# Side-chain substitutions in a minibinder against a DUF488 protein

The target is a DUF488 domain-containing protein from the Terrabacteria group: MKIFTIGFTKKTAQEFFSILKEAGVNCVVDIRLHPDGQLAGFTKQGDLQYFLRELIDCDYHPIPRLAPTDEILKAYRSGGTWDAYEQAFFELMKSRGVPDVIDKTLFMEKNCCLLCSEPTPEKCHRRLAAELLANAWGDTQIIHL

The starting binder has 83 residues: GGAVEEFKRRMREFAREANKEPEVQIILFRLYDTKDELFEEFAEEYAGILSDEEIEAYLEAMDAWFWEFLLRVVAEARARAAQ

In silico complex, binder last:
């Protein structure tokens, strides 16, 4: 199976939806902690769901279990290292029962794309979540868009 | 307030031009992009003048009106395209 990831920062709405459509993504899995800010533009949760449906016939499926916590984010923003963020995120995922509690069938039946804000995957939890799921499920290709 | 009514006026004015587009998706993108630009403009203009909570409250009011407006414009554009 394939797991796509995408970040929305530094993209226009048209670029973002075109990338998803060209990749064949038909389900966006939102793993953001705060998807509802008024300055999020086209990525505000309700707005994004509408555009996915109307523009590219794509499902929207939030999985907050794959999001970090405010505590983890604040530690990183206060000068913590990325390595510390990664360890805290993986410990959080383990404590939440990830990957066992995640609906694998969704990812098997749809071309799912994990969504976060960062323009690149290197310092974004979308890469960590994708790697965790791929390692647990096997036979999985990660495609960063 | 005044900022909300100014936002509404600017959106209505822009919609008259955007409605000349033949494709509903283009109308949708143009209106939405303009709303985003006006939201960013408002947040920048009032940064340090209003609290973050006050800015959010204004944006929430403008957003609520905008979605009612957008859906109405899109519905009218779809009706034209179907004729």

The target's site combines helical residues (Ala13, Gln14, Phe17, Asp47, Tyr50, Phe51, Glu54, Leu55) with loop residues (Gln38, Leu39, Gly41, Phe42, Lys44). The binder meets it with its second and third helices.

Every structure and effect on binding here comes from computation, not experiment. Each mutant is compared with the parent sequence, the best design so far. Substitutions are always in the binder, and the residues they contact belong to the target.

## Mutant 1

Problem: Phe29 rests against Ala13, Gln14, Phe17 and Leu55. Tyr32 packs against and hydrogen-bonds to Gly41, Phe42 and Asp47, and also touches Phe51. Indicate whether Phe29 to Tyr with Tyr32 to Leu raises, lowers, or preserves predicted binding.

Solution: Lowers it. No reliable binding geometry emerges. Leucine cannot make tyrosine's side-chain hydrogen bonds, and the hydroxyl at 29 may suit its largely nonpolar surroundings poorly.

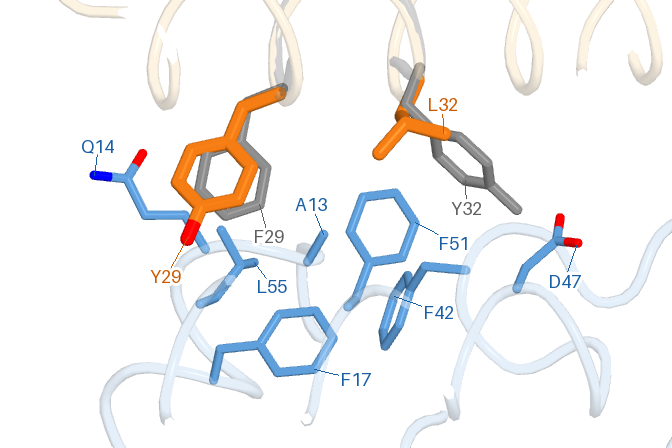
Tyr32 to Leu and Phe29 to Tyr are overlaid on the parent's pose near target Phe17, Asp47 and Phe51, with old side chains gray, new ones orange and target residues blue. The close-ups each come from a single predicted structure, whose polar contacts are dashed; the text counts only contacts that most of the models share.

## Mutant 2

Problem: Leu59 lies against Gln38 and Leu39. Can you tell me whether predicted binding gets worse or better with Phe29 to Gln and Leu59 to Asp?

Solution: Much worse, most likely. The complex cannot be modelled confidently, plausibly because two hydrophobic contact residues become polar.

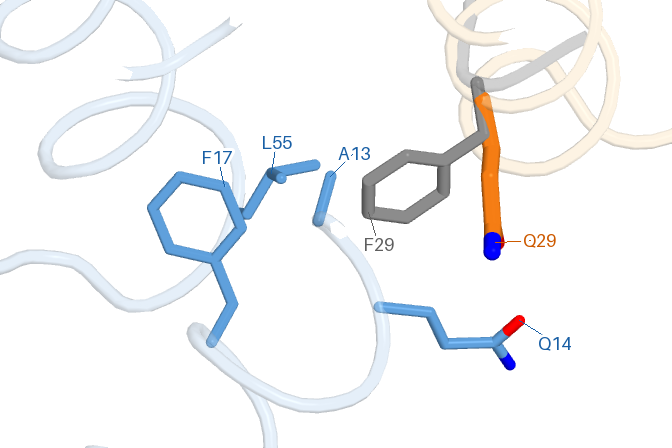
Phe29 to Gln is overlaid on the parent's pose near target Phe17 and Leu55.

## Mutant 3

Problem: Asp33 grazes Ala13, Glu40 grazes Leu39, and Ala43 packs against Leu39. Would the binder be expected to bind better or worse after Asp33 to Gln, Glu40 to Lys and Ala43 to Gly?

Solution: Worse, apparently, and its placement is uncertain. Glycine removes a contacting methyl group and may loosen the helix.

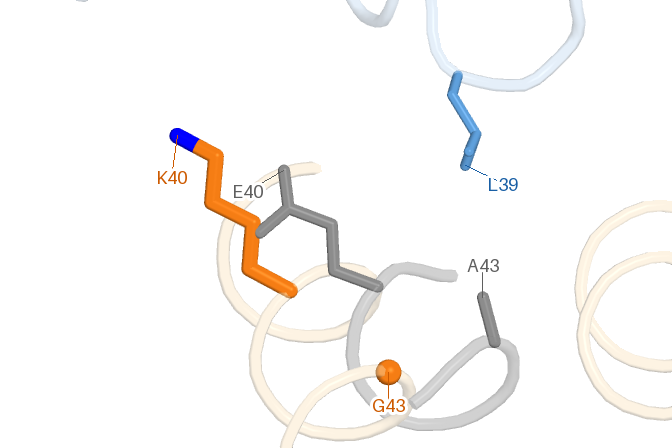
Ala43 to Gly and Glu40 to Lys appear beside target Leu39.

## Mutant 4

Problem: Gln25 shares Leu55 with the binder's Phe29. Indicate whether Gln25 to Asp, Phe29 to Leu and Glu40 to Arg together raise, lower, or preserve predicted binding.

Solution: They raise it, giving a new parent sequence. Asp25 and Leu29 both lie against Leu55, while Arg40 only brushes Leu39. Leucine keeps position 29 hydrophobic but touches less, so the contacts do not explain the gain.

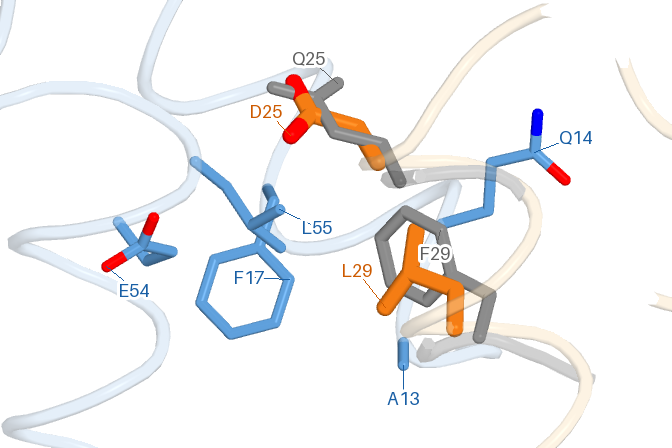
Phe29 to Leu and Gln25 to Asp appear near target Phe17 and Leu55.

## Mutant 5

Problem: Asp25 contacts Leu55, Leu59 contacts Gln38 and Leu39, and Val74 skims Tyr50. Does predicted binding get worse or better with Asp25 to His, Leu59 to Lys and Val74 to Ile?

Solution: Much worse, with no dependable pose. Charges of either sign at 59 have now accompanied large losses, suggesting that Leu39 prefers a nonpolar neighbour.

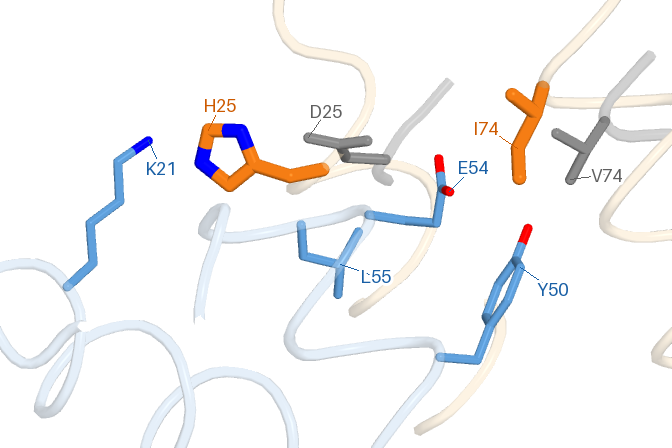
Asp25 to His and Val74 to Ile appear near target Tyr50 and Leu55.

## Mutant 6

Problem: Leu71 leans on Tyr50, and Arg78 forms a salt bridge with Glu54. Would modelled binding be better or worse after Leu71 to Tyr and Arg78 to Tyr?

Solution: Far worse. Tyr71 still meets Tyr50, and Tyr78 hydrogen-bonds to Glu54. A neutral hydroxyl probably replaces the charge pairing poorly.

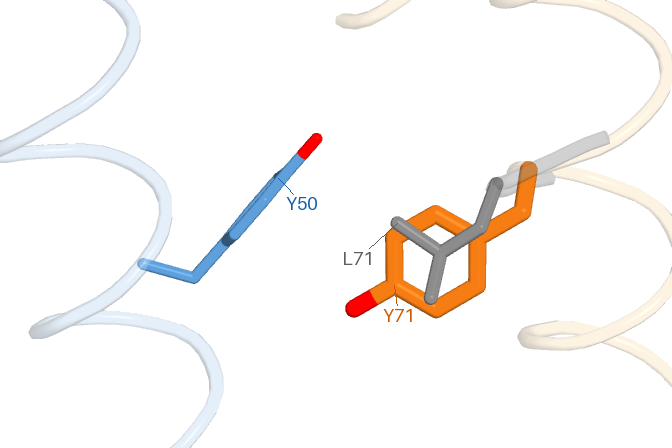
Leu71 to Tyr appears beside target Tyr50.

## Mutant 7

Problem: Asp33 lightly touches Ala13, and Glu56 packs against Gln38. Indicate whether Asp33 to Glu with Glu56 to Pro raises, lowers, or preserves predicted binding.

Solution: Raises it, and both substitutions are carried forward. Glu33 remains peripheral, Pro56 hydrogen-bonds to Gln38 through its backbone, and the binder's Lys35 gains a salt bridge with Asp47. Proline, often comfortable early in a helix, may steady the backbone facing the target's loop.

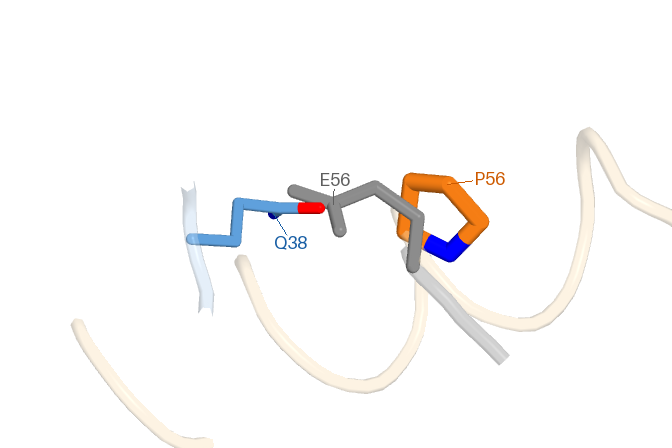
Glu56 to Pro appears beside target Gln38.

## Mutant 8

Problem: Pro56 bonds to Gln38 and Leu71 touches Tyr50. Asp63 pairs with Lys44 but lies near the like-charged Asp47. Can you tell me whether predicted binding gets worse or better with Pro56 to Met, Asp63 to Asn and Leu71 to Thr?

Solution: Worse, most likely. Met56 and Asn63 only graze the target, and Thr71 has no lasting contact, though the binder's Leu29 reaches Phe51. Losing the salt bridge and hydrogen bond may outweigh any relief of repulsion.

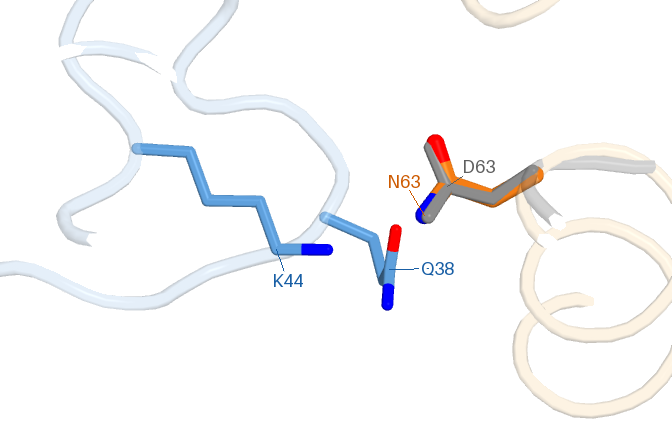
Asp63 to Asn appears near target Gln38 and Lys44.

## Mutant 9

Problem: Tyr32 hydrogen-bonds to Asp47 and the Gly41 backbone, while Arg78 pairs with Glu54. Would the binder be expected to bind better or worse after Tyr32 to Phe and Arg78 to Asn?

Solution: Far worse, without a trustworthy pose. Phenylalanine keeps the ring but lacks the hydroxyl, and asparagine is short and uncharged. Either loss could be responsible.

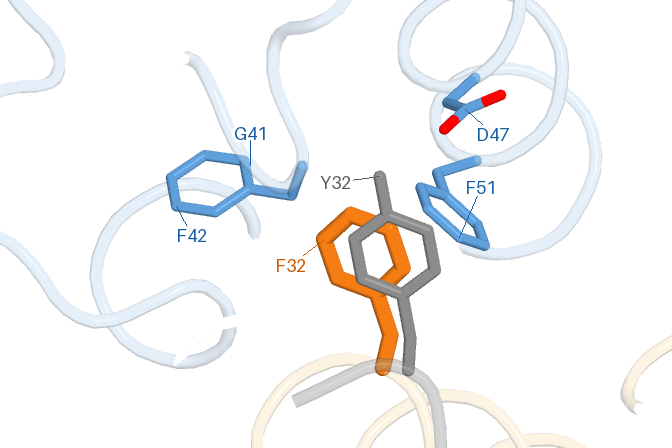
Tyr32 to Phe appears among target Gly41, Phe42, Asp47 and Phe51.

## Mutant 10

Problem: Asp36 brushes Gly41, and Glu37 has no consistent contact. Indicate whether Asp36 to Leu with Glu37 to Arg raises, lowers, or preserves predicted binding.

Solution: Lowers it sharply. Leu36 packs against Gly41 and Arg37 finds no steady partner, while the binder's Pro56 loses its bond to Gln38. Extra bulk may shift the binder against the loop.

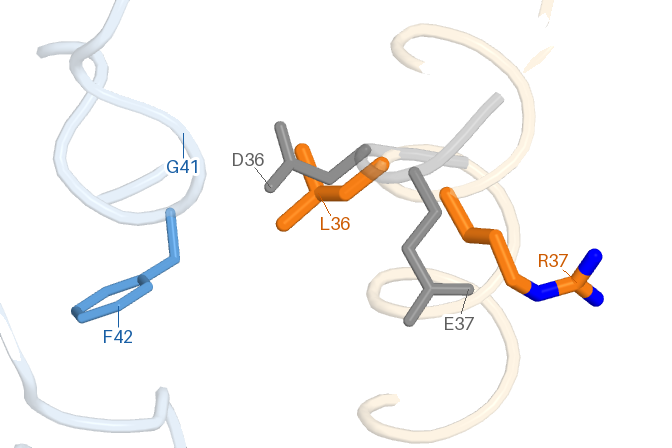
Asp36 to Leu and Glu37 to Arg appear near target Gly41 and Phe42.

## Mutant 11

Problem: Asp36 sits by Gly41, and Pro56 bonds to Gln38. Does predicted binding get worse or better with Asp36 to Ile and Pro56 to Glu?

Solution: Much worse. Ile36 meets Gly41 and the binder's Leu29 reaches Phe51, but Glu56 touches Gln38 without the hydrogen bond. Both mutants with a hydrophobic residue at 36 lose this bond, which added packing apparently cannot offset.

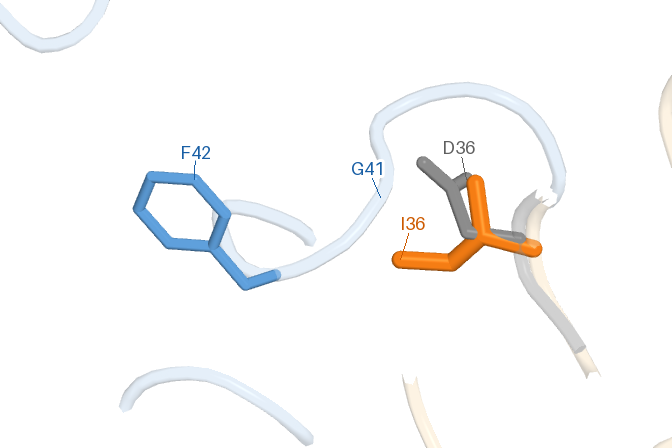
Asp36 to Ile appears near target Gly41 and Phe42.

## Mutant 12

Problem: Lys35 pairs with Asp47, and Glu60 skims Gln38. Would modelled binding be better or worse after Lys35 to Gln and Glu60 to His?

Solution: Far worse. Neither new residue holds a contact, and the binder's Leu59 stops packing against Gln38. The lost charge opposite Asp47 is a likely contributor.

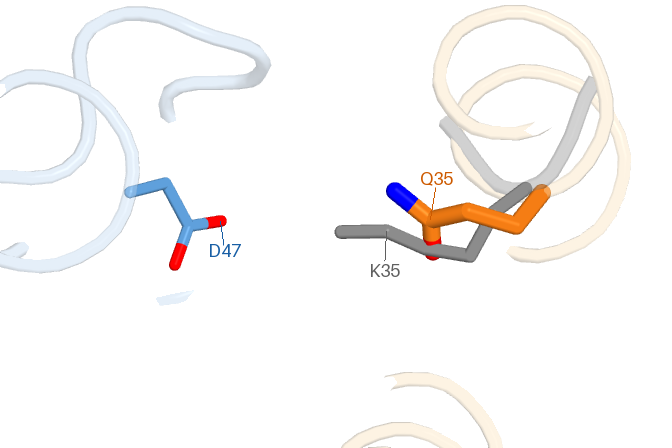
Lys35 to Gln appears beside target Asp47.

## Mutant 13

Problem: Tyr32 sits among Gly41, Phe42, Asp47 and Phe51, while Glu33 grazes Ala13. Indicate whether Tyr32 to Trp with Glu33 to Ile raises, lowers, or preserves predicted binding.

Solution: Lowers it greatly, leaving the pose unresolved. Like leucine and phenylalanine, tryptophan probably cannot reproduce tyrosine's combination of fit and hydrogen bonding.

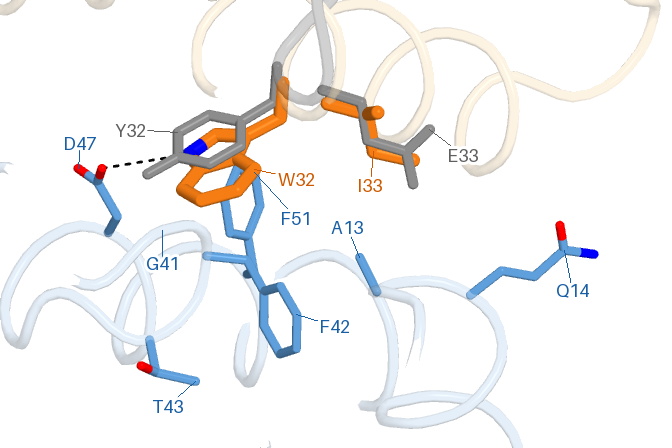
Tyr32 to Trp and Glu33 to Ile appear near target Ala13, Phe42, Asp47 and Phe51.

## Mutant 14

Problem: Leu29 contacts Gln14 and Leu55, and Leu59 contacts Gln38 and Leu39. Can you tell me whether predicted binding gets worse or better with Leu29 to Tyr and Leu59 to Ile?

Solution: Much worse, most likely, with no convincing pose. Tyrosine again puts a polar group at 29. Isoleucine is hydrophobic but branches nearer the backbone, so shape may also matter at 59.

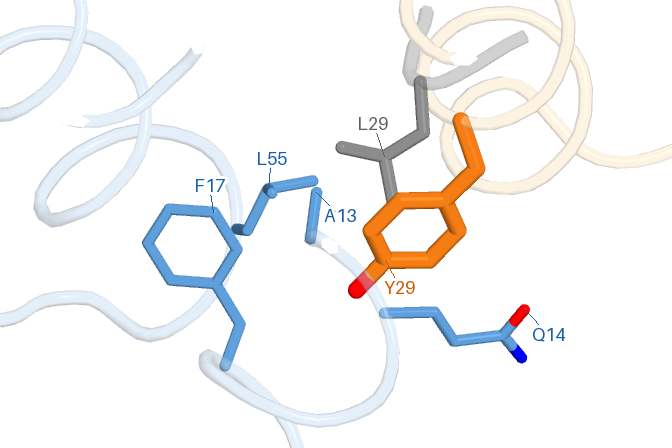
Leu29 to Tyr appears near target Gln14, Phe17 and Leu55.

## Mutant 15

Problem: Leu28 rests against Tyr50 and Phe51, while Leu70 makes no regular contact. Would the binder be expected to bind better or worse after Leu28 to Met and Leu70 to Tyr?

Solution: Far better, and this becomes the parent sequence. Met28 keeps both contacts and adds Glu54 and Leu55. Tyr70 packs against both rings and hydrogen-bonds to Tyr50. The binder's Trp67 gains Phe51, while its Leu71 leaves Tyr50. The longer side chains probably cover this aromatic patch more fully.

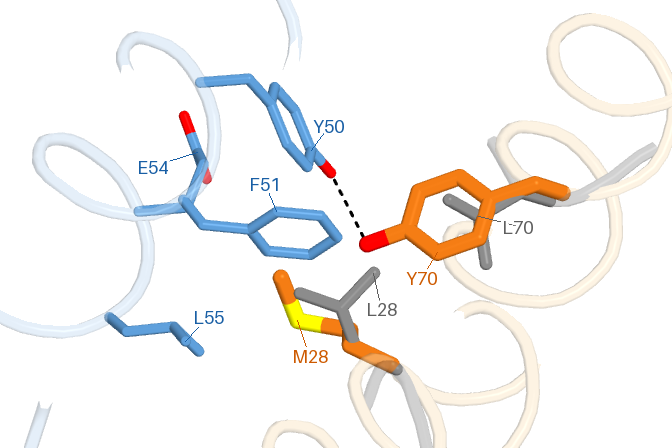
Leu28 to Met and Leu70 to Tyr appear near target Tyr50, Phe51, Glu54 and Leu55.

## Mutant 16

Problem: Asp25 touches Leu55, Pro56 bonds to Gln38, and Tyr70 engages Tyr50 and Phe51. Indicate whether Asp25 to Asn, Pro56 to Glu and Tyr70 to His together raise, lower, or preserve predicted binding.

Solution: They lower it. Asn25 retains Leu55, but Glu56 packs against Gln38 without bonding. His70 keeps its Tyr50 interactions and misses Phe51. The binder's Met28 loses Tyr50, Phe51 and Leu55, which new contacts from its Asp63 to Gln38 and Leu71 to Tyr50 apparently cannot offset.

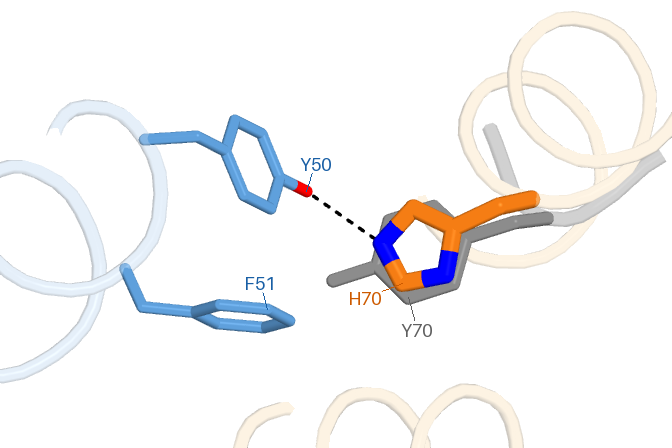
Tyr70 to His appears beside target Tyr50 and Phe51.

## What the target wants

The best design is mutant 15, which includes the substitutions of mutants 4 and 7: GGAVEEFKRRMREFAREANKEPEVDIIMLRLYETKDELFREFAEEYAGILSDEEIPAYLEAMDAWFWEFYLRVVAEARARAAQ

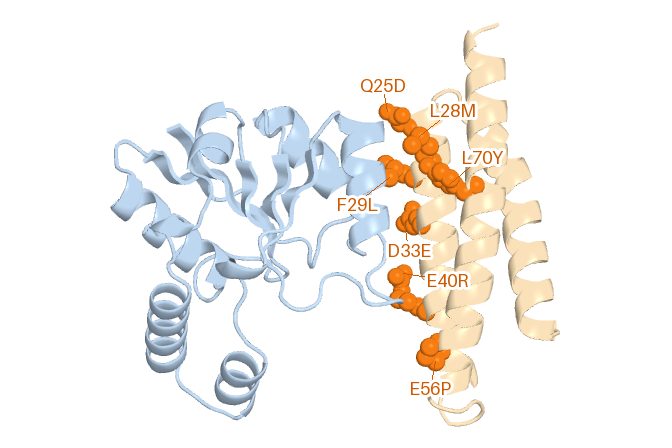
The final complex shows the target in pale blue, the binder in pale orange and side chains differing from the start as orange spheres.

Its interface is modelled confidently, and its predicted binding far exceeds the starting binder's. Every mutant combines substitutions, so individual preferences remain inferences.

The predictions favor covering the target's Tyr50, Phe51 and Leu55 with the binder's flexible Met28, nonpolar Leu29 and aromatic Trp67 and Tyr70. Binder Tyr32 supplies both a ring and hydrogen bonds at Gly41 and Asp47. Against the target's Gln38 and Leu39, they favor Pro56, Leu59 and Ala43. Binder Lys35, Asp63 and Arg78 provide opposite charges for target Asp47, Lys44 and Glu54, respectively.

They disfavor replacing the binder's Tyr32 or Leu59, placing polar groups at 29 or bulky hydrophobic residues at 36, and neutralizing any of these salt bridges.